Researcher: The target is a nucleic acid-binding protein from Chloroflexota: MSRANSHIPTRTCVICRSKRPKNELLRLVKMPEGTVELDRSGRLNGRGAYICSNCDLLDDTRSNIQVHKSRLTKALKTEIDSSTLTRISKAISSQA

The starting binder is a nanobody, numbered sequentially along its chain: QVQLVETGGGLVQAGGSLRLSCAASGSISSISRVGWFRQAPGKEREFVATINWKSGSTYYADSVKGRFTISRDNGKNMVYLQMHSLKPEDTAIYYCAARPKFNYGNAAAYAYWGQGTQVTVSS

Backbone model:
Amino acid sequence: MSRANSHIPTRTCVICRSKRPKNELLRLVKMPEGTVELDRSGRLNGRGAYICSNCDLLDDTRSNIQVHKSRLTKALKTEIDSSTLTRISKAISSQA
Amino acid sequence: QVQLVETGGGLVQAGGSLRLSCAASGSISSISRVGWFRQAPGKEREFVATINWKSGSTYYADSVKGRFTISRDNGKNMVYLQMHSLKPEDTAIYYCAARPKFNYGNAAAYAYWGQGTQVTVSS
Repeated sequence: MSRANSHIPTRTCVICRSKRPKNELLRLVKMPEGTVELDRSGRLNGRGAYICSNCDLLDDTRSNIQVHKSRLTKALKTEIDSSTLTRISKAISSQA
Repeated sequence: QVQLVETGGGLVQAGGSLRLSCAASGSISSISRVGWFRQAPGKEREFVATINWKSGSTYYADSVKGRFTISRDNGKNMVYLQMHSLKPEDTAIYYCAARPKFNYGNAAAYAYWGQGTQVTVSS
């Protein structure tokens, strides 16, 4: 019985707090120039935060949006404005 | 496993309307979003609209904003694309697609796809 291939590091979604293998989460990265980007390859350098694909950053209430901004700000150590949140949410949601 | 079946395609004159339907079955609790994509002959598949299964929030491609509306009927496991003011440029095969909540290797990808329904807009 071998468990050598069963270990993928887990990460916690900064929005819903679910723990998942990191390859099941989306990674957001604060880039060296200060912008926040969706890291599709897992190879972008910078401070990262992980979210579930099910967690809608612009979900159905304004209080939820402020909580989402706060959690991302803490995780990425950078201020997350509404235009950044909208841009990232659109990129996540529209990928084929 | 999720199965998606599109209906409602057809031939319509420019300026006309159609409503596409997507019936979802199987492991419905495992999906996070349902979207519509389209592919015209000789072109890459392009995003049209998407709706979050849980929250109902929507996003649209710029080319369809104000003309198309995506909606969801939670009780029937249906997603709809209401299309108005159709243009010949909207001619394509329209696909319903679903994104799982968790997706090994590529959490952003739409993993389940229907067979497509043809929409043809004549001038």

How does it sit on the target?

Modeller: It has no reliably predicted position, so no contacts can be assigned to it. All the structures and outcomes here come from computation, not experiment. Each step is compared with the reference, the best design so far.

Researcher: Take K101P in CDR3, where Lys101 has no known partner. Is the variant predicted to bind more tightly or more loosely?

Modeller: More loosely, and its placement stays uncertain. Proline removes a charge and restricts the backbone, but no contact explains the loss.

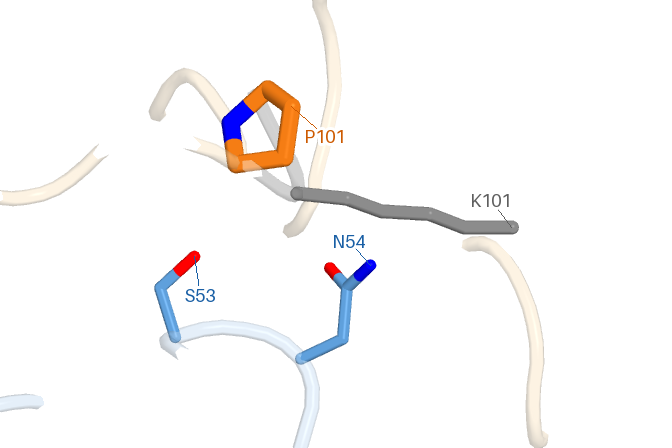
K101P near target Ser53 and Asn54, with the old side chain gray, the new one orange and target residues blue. Each close-up shows one of several predicted models, with close polar atoms joined by dashes; the text counts only contacts that most of the models share.

Researcher: Would A108G, also in CDR3, count as affinity-maturing?

Modeller: No, predicted affinity stays about flat. Removing the methyl group leaves the pose unresolved, and we keep alanine.

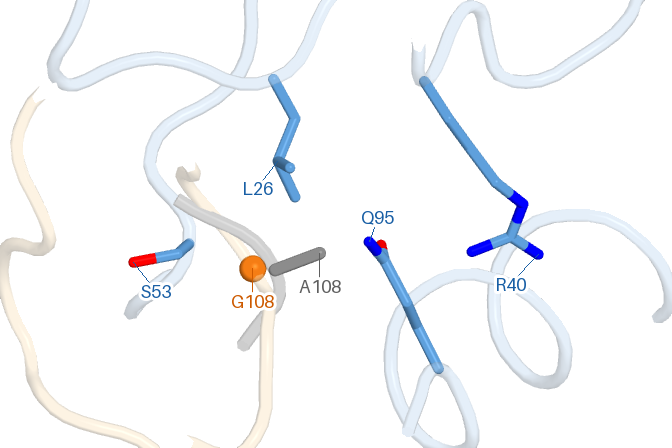
A108G with target Leu26, Arg40, Ser53 and Gln95.

Researcher: Which way does binding move with P100Q in the same loop?

Modeller: Downward, in the prediction, still without a dependable pose. Proline may help hold the loop's shape, though that is conjecture.

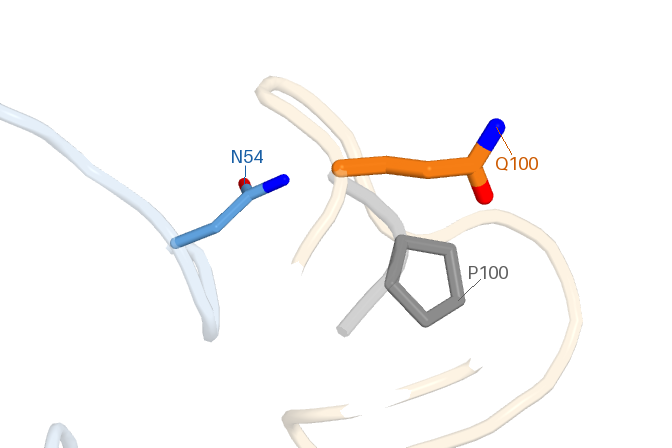
P100Q with target Asn54.

Researcher: Does pairing S57K in CDR2 with G105D in CDR3 tighten or loosen binding?

Modeller: It is predicted to loosen it. Two small residues become charged, but with no trustworthy placement I can't blame either substitution.

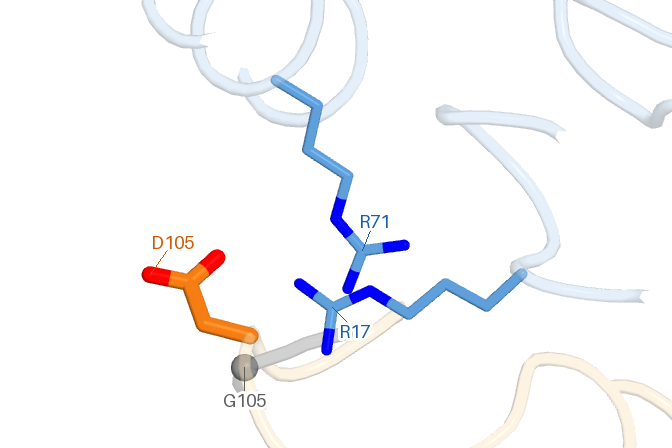
G105D with target Arg17 and Arg71, the old binder overlaid on the new pose.

Researcher: Would T50V with S55E, both in CDR2, mature affinity?

Modeller: No, the pair erodes predicted affinity. Two hydroxyls go and a negative charge arrives, but the binder remains unplaced and the cause unclear.

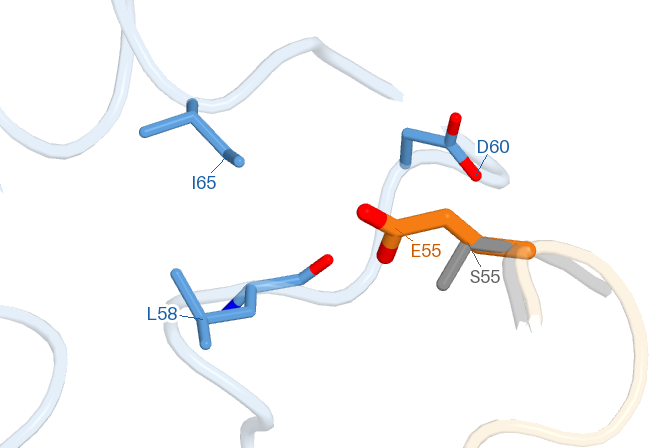
S55E with target Leu58, Asp60 and Ile65, the old binder overlaid on the new pose.

Researcher: What is the direction for F102Y with Y110L, at two CDR3 aromatics?

Modeller: Downward: computed binding deteriorates. One ring gains a hydroxyl and the other is removed, and there are no credible contacts to separate their effects.

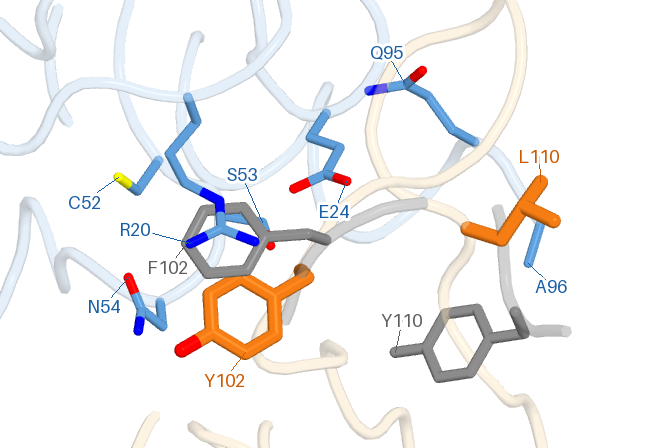
F102Y and Y110L with target Arg20, Glu24, Cys52, Ser53, Asn54, Gln95 and Ala96.

Researcher: And Y110A alone, tighter or looser?

Modeller: Looser, by prediction, with the pose again undetermined. Both variants lacking Tyr110 fare worse, which suggests its large ring is useful. The starting design remains the reference.

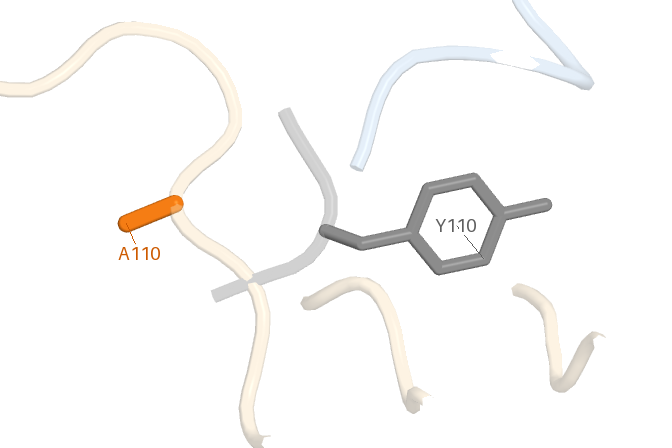
Y110A, the old binder overlaid on the new pose, with no target residue near enough to draw.

Researcher: Is S55G in CDR2 an affinity-maturing substitution?

Modeller: Yes, it improves predicted affinity and becomes the reference. The binder now has a defined position, yet Gly55 makes no consistent target contact. Glycine allows backbone angles that other residues resist, so it may let CDR2 turn more comfortably.

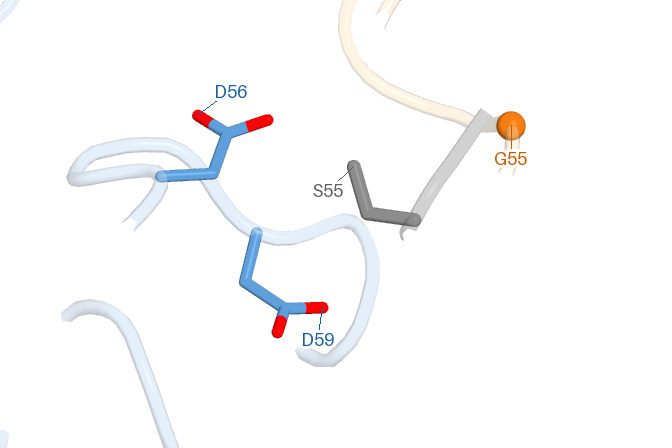
S55G with target Asp56 and Asp59.

Researcher: In that pose, CDR2's Tyr59 lies against target Leu58 and the helix residues Ser89, Lys90 and Ser93. CDR3's Arg99 rests on target Ile92 and hydrogen-bonds to its backbone. Which way does Y59Q with R99T go?

Modeller: Sharply downward in the prediction, and the defined pose is lost. Threonine is probably too short to reach Ile92 as arginine does, and glutamine lacks tyrosine's broad ring. This step can't apportion the damage, and neither is kept.

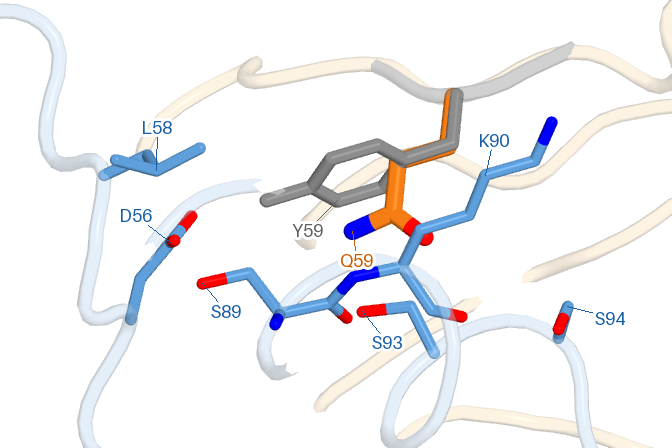
Y59Q with target Asp56, Leu58, Ser89, Lys90, Ser93 and Ser94, the variant overlaid on the earlier pose.

Researcher: In CDR3, Tyr104 leans on target Glu24 and Gly105 grazes target Asn23. Does Y104N with G105L bind more tightly or more loosely?

Modeller: More tightly, as modelled, and both carry forward. Asn104 only brushes Asn23, but Leu105 forms a backbone-to-backbone hydrogen bond with it and nestles against target residues Asn23 through Leu26.

The rest of the loop adjusts. Binder Ala107 leaves target Leu25 and Leu26, and Ala108 leaves target Gln95, while Ala109 gains a backbone hydrogen bond with the target's terminal Ala96 and Tyr110 settles against that residue. Leucine plausibly covers the two strand leucines better than alanine does, although neither substitution is isolated here.

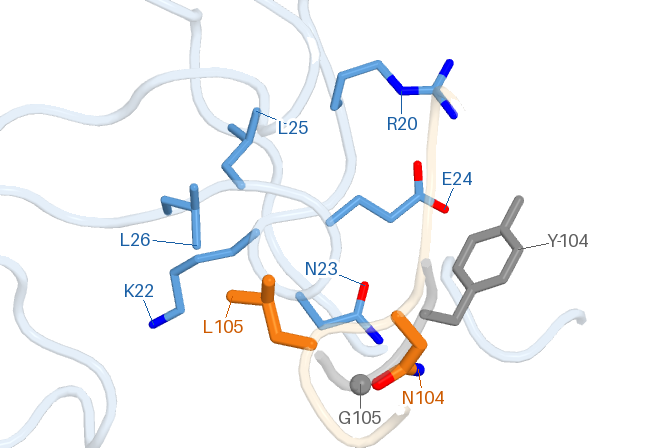
G105L and Y104N with target Arg20, Lys22, Asn23, Glu24, Leu25 and Leu26.

Researcher: Binder Tyr59 now sits against target Ser89, Lys90 and Ser93. Would Y59A mature affinity?

Modeller: No, predicted affinity falls steeply and the binder has no reliable placement. A methyl group presumably leaves too little surface to meet that helix.

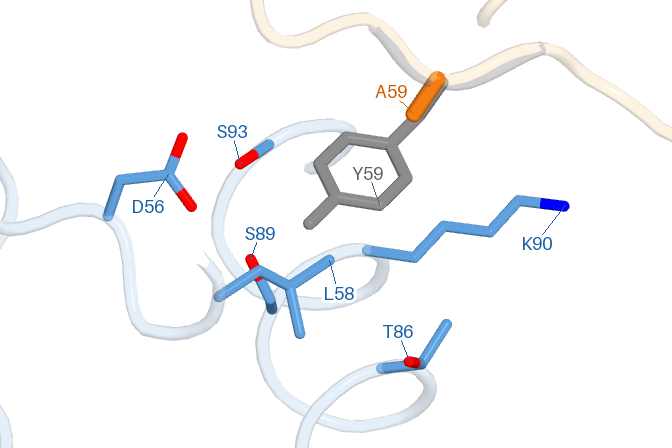
Y59A with target Asp56, Leu58, Thr86, Ser89, Lys90 and Ser93, the variant overlaid on the earlier pose.

Researcher: Binder Lys101 contacts target Asn54, and Leu105 holds the stretch from Asn23 to Leu26. What direction does K101N with L105E take?

Modeller: Strongly downward for computed binding, and the pose dissolves. A carboxylate would be ill suited to two leucines beside the acidic Glu24, but shortening Lys101 could also contribute.

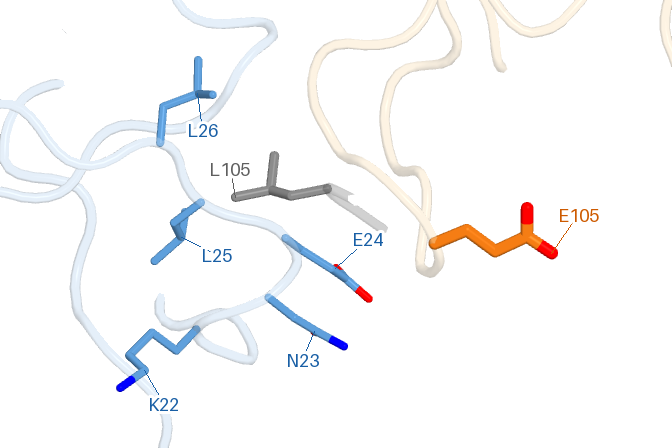
L105E with target Lys22, Asn23, Glu24, Leu25 and Leu26, the variant overlaid on the earlier pose.

Researcher: Now Y59Q alone, replacing the ring that meets target Ser89, Lys90 and Ser93. Tighter or looser?

Modeller: Neither; it is predicted to bind about as well, and tyrosine stays. Gln59 keeps only the contact with Lys90. Since alanine is costly, the position seems to need reach more than an aromatic ring. This also casts suspicion on R99T in the earlier pair, although the reference has changed since then.

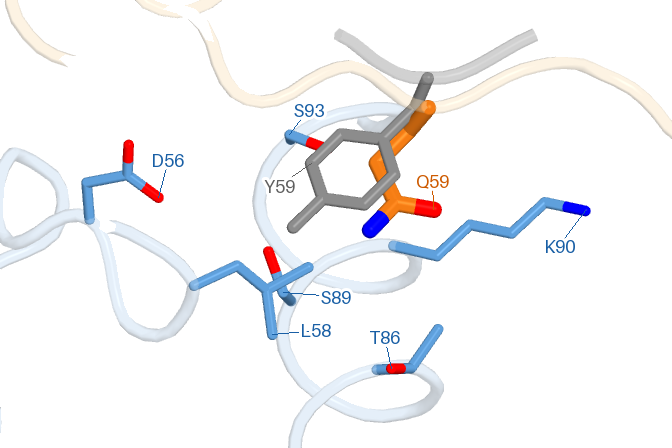
Y59Q with target Asp56, Leu58, Thr86, Ser89, Lys90 and Ser93.

Researcher: Would L105F, at the residue covering target Asn23 through Leu26, be affinity-maturing?

Modeller: No, it erodes predicted affinity. Phe105 holds no lasting contact with the target, so the backbone bond goes too. Being hydrophobic appears insufficient: a flat, bulky ring may not fit where branched leucine does.

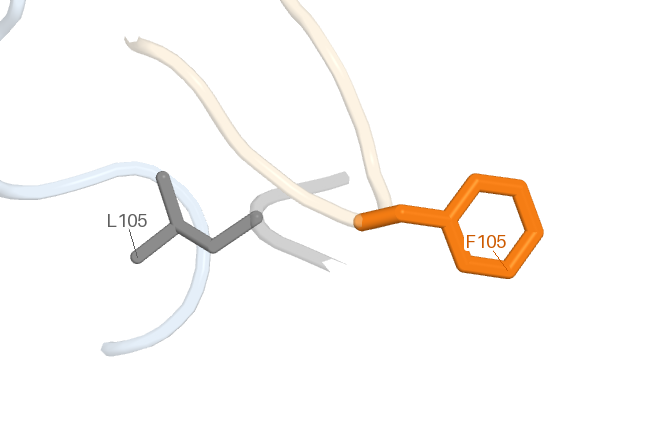
L105F, the old binder overlaid on the new pose, with no target residue near enough to draw.

Researcher: CDR3's Asn103 only skims target Asn23 and Glu24. Which way does N103P move binding?

Modeller: Upward: predicted binding improves, and this is the new reference. Pro103 rests against Ser53 in a target loop. Binder Arg99 gains a hydrogen bond to Ser53 and Asn104 gains one to Asn23, while Leu105 gives up its packing against Asn23. Proline may stiffen CDR3 in a shape that lines up its polar neighbours.

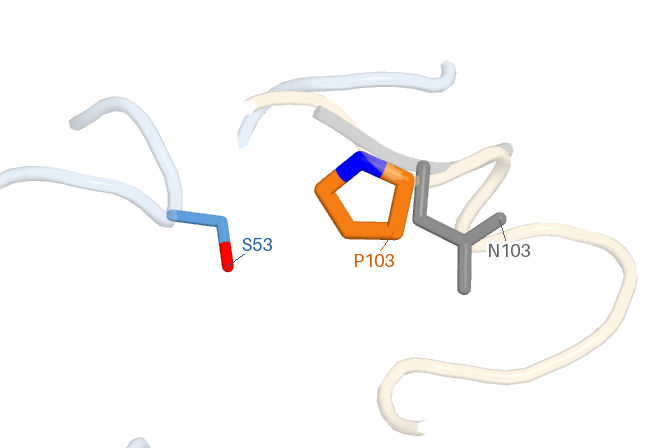
N103P with target Ser53.

Researcher: CDR2's Ser57 hydrogen-bonds to target Asp56. Is S57L tighter or looser?

Modeller: Neither; modelled binding is about the same, so the reference stands. Leu57 gives up the hydrogen bond and meets target Leu58 instead. The hydrophobic gain may simply offset the polar loss.

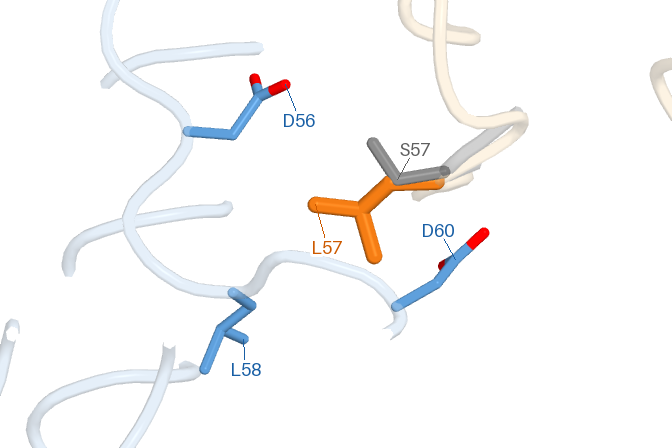
S57L with target Asp56, Leu58 and Asp60.

Researcher: CDR1's Ser32 makes only glancing contact with target Asn54. Would S32N together with S57L, again replacing the serine bonded to Asp56, mature affinity?

Modeller: Yes, the pair raises predicted affinity and is kept. Asn32 hydrogen-bonds to Asn54, and Leu57 lies along target Asp56, Leu58 and Asp59. Binder Tyr59 picks up contact with Leu58 and Phe102 with Asn54, while binder Asn52 loses its hydrogen bond to Asp56.

Because S57L alone is neutral, the gain probably comes from S32N or from the two cooperating. Asparagine's longer side chain may bridge a gap that serine cannot.

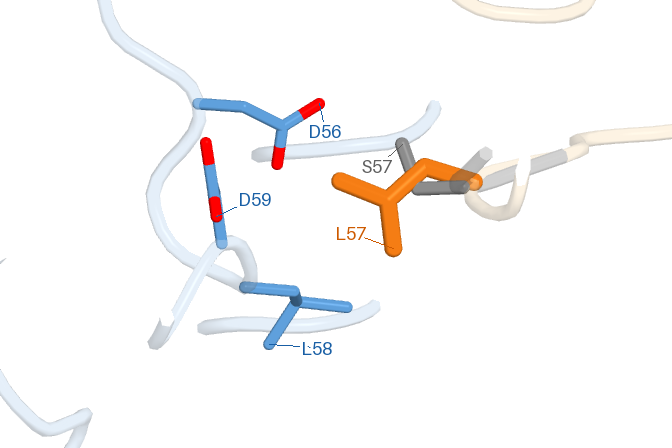
S57L with target Asp56, Leu58 and Asp59.

Researcher: Which design is best overall?

Modeller: That one, carrying S32N, S55G, S57L, N103P, Y104N and G105L. It has a confidently modelled interface and is predicted to bind far better than the start.

Its sequence is: QVQLVETGGGLVQAGGSLRLSCAASGSISSINRVGWFRQAPGKEREFVATINWKGGLTYYADSVKGRFTISRDNGKNMVYLQMHSLKPEDTAIYYCAARPKFPNLNAAAYAYWGQGTQVTVSS

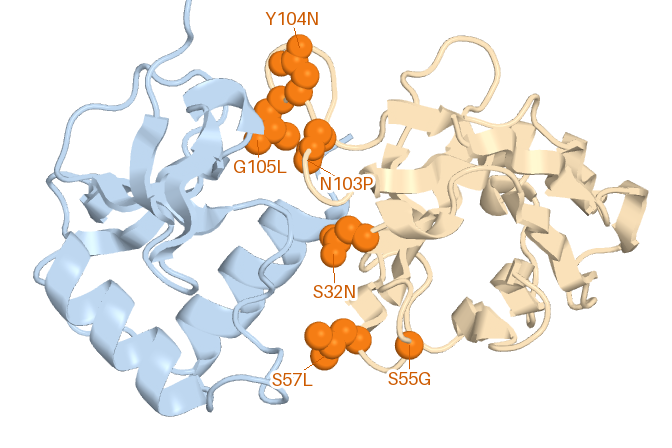
The whole final complex, with the target pale blue, the binder pale orange and side chains that differ from the start as orange spheres.

Researcher: What does this target want from a binder?

Modeller: The predictions favor covering three areas. At the target's Asn23 to Leu26 stretch, they favor leucine at binder position 105, with its backbone bonded to Asn23 and a hydrogen-bonding neighbour in Asn104.

At the target loop from Ser53 to Asp59, they favor mostly polar partners: binder Asn32 and the Lys101 backbone bond to Asn54, Arg99 bonds to Ser53, and Arg33 forms a salt bridge with Asp56. Pro103 and Leu57 add packing, and Gly55 seems to help through loop shape.

At the target's final helix and tail, they favor long or large side chains: tyrosine, or at least glutamine, at binder position 59, Arg99 reaching Ile92, and Tyr110 against Gln95 and Ala96. The framework joins in, with Asp62 forming a salt bridge to target Lys90, Phe47 on Ser94 and Phe37 on Ala96, though no step probes those contacts.

The predictions argue against alanine at binder positions 59 or 110, phenylalanine at 105, glutamine at 100 and proline at 101. Glutamate at 105 and threonine at 99 also look risky, though each appears only alongside another substitution.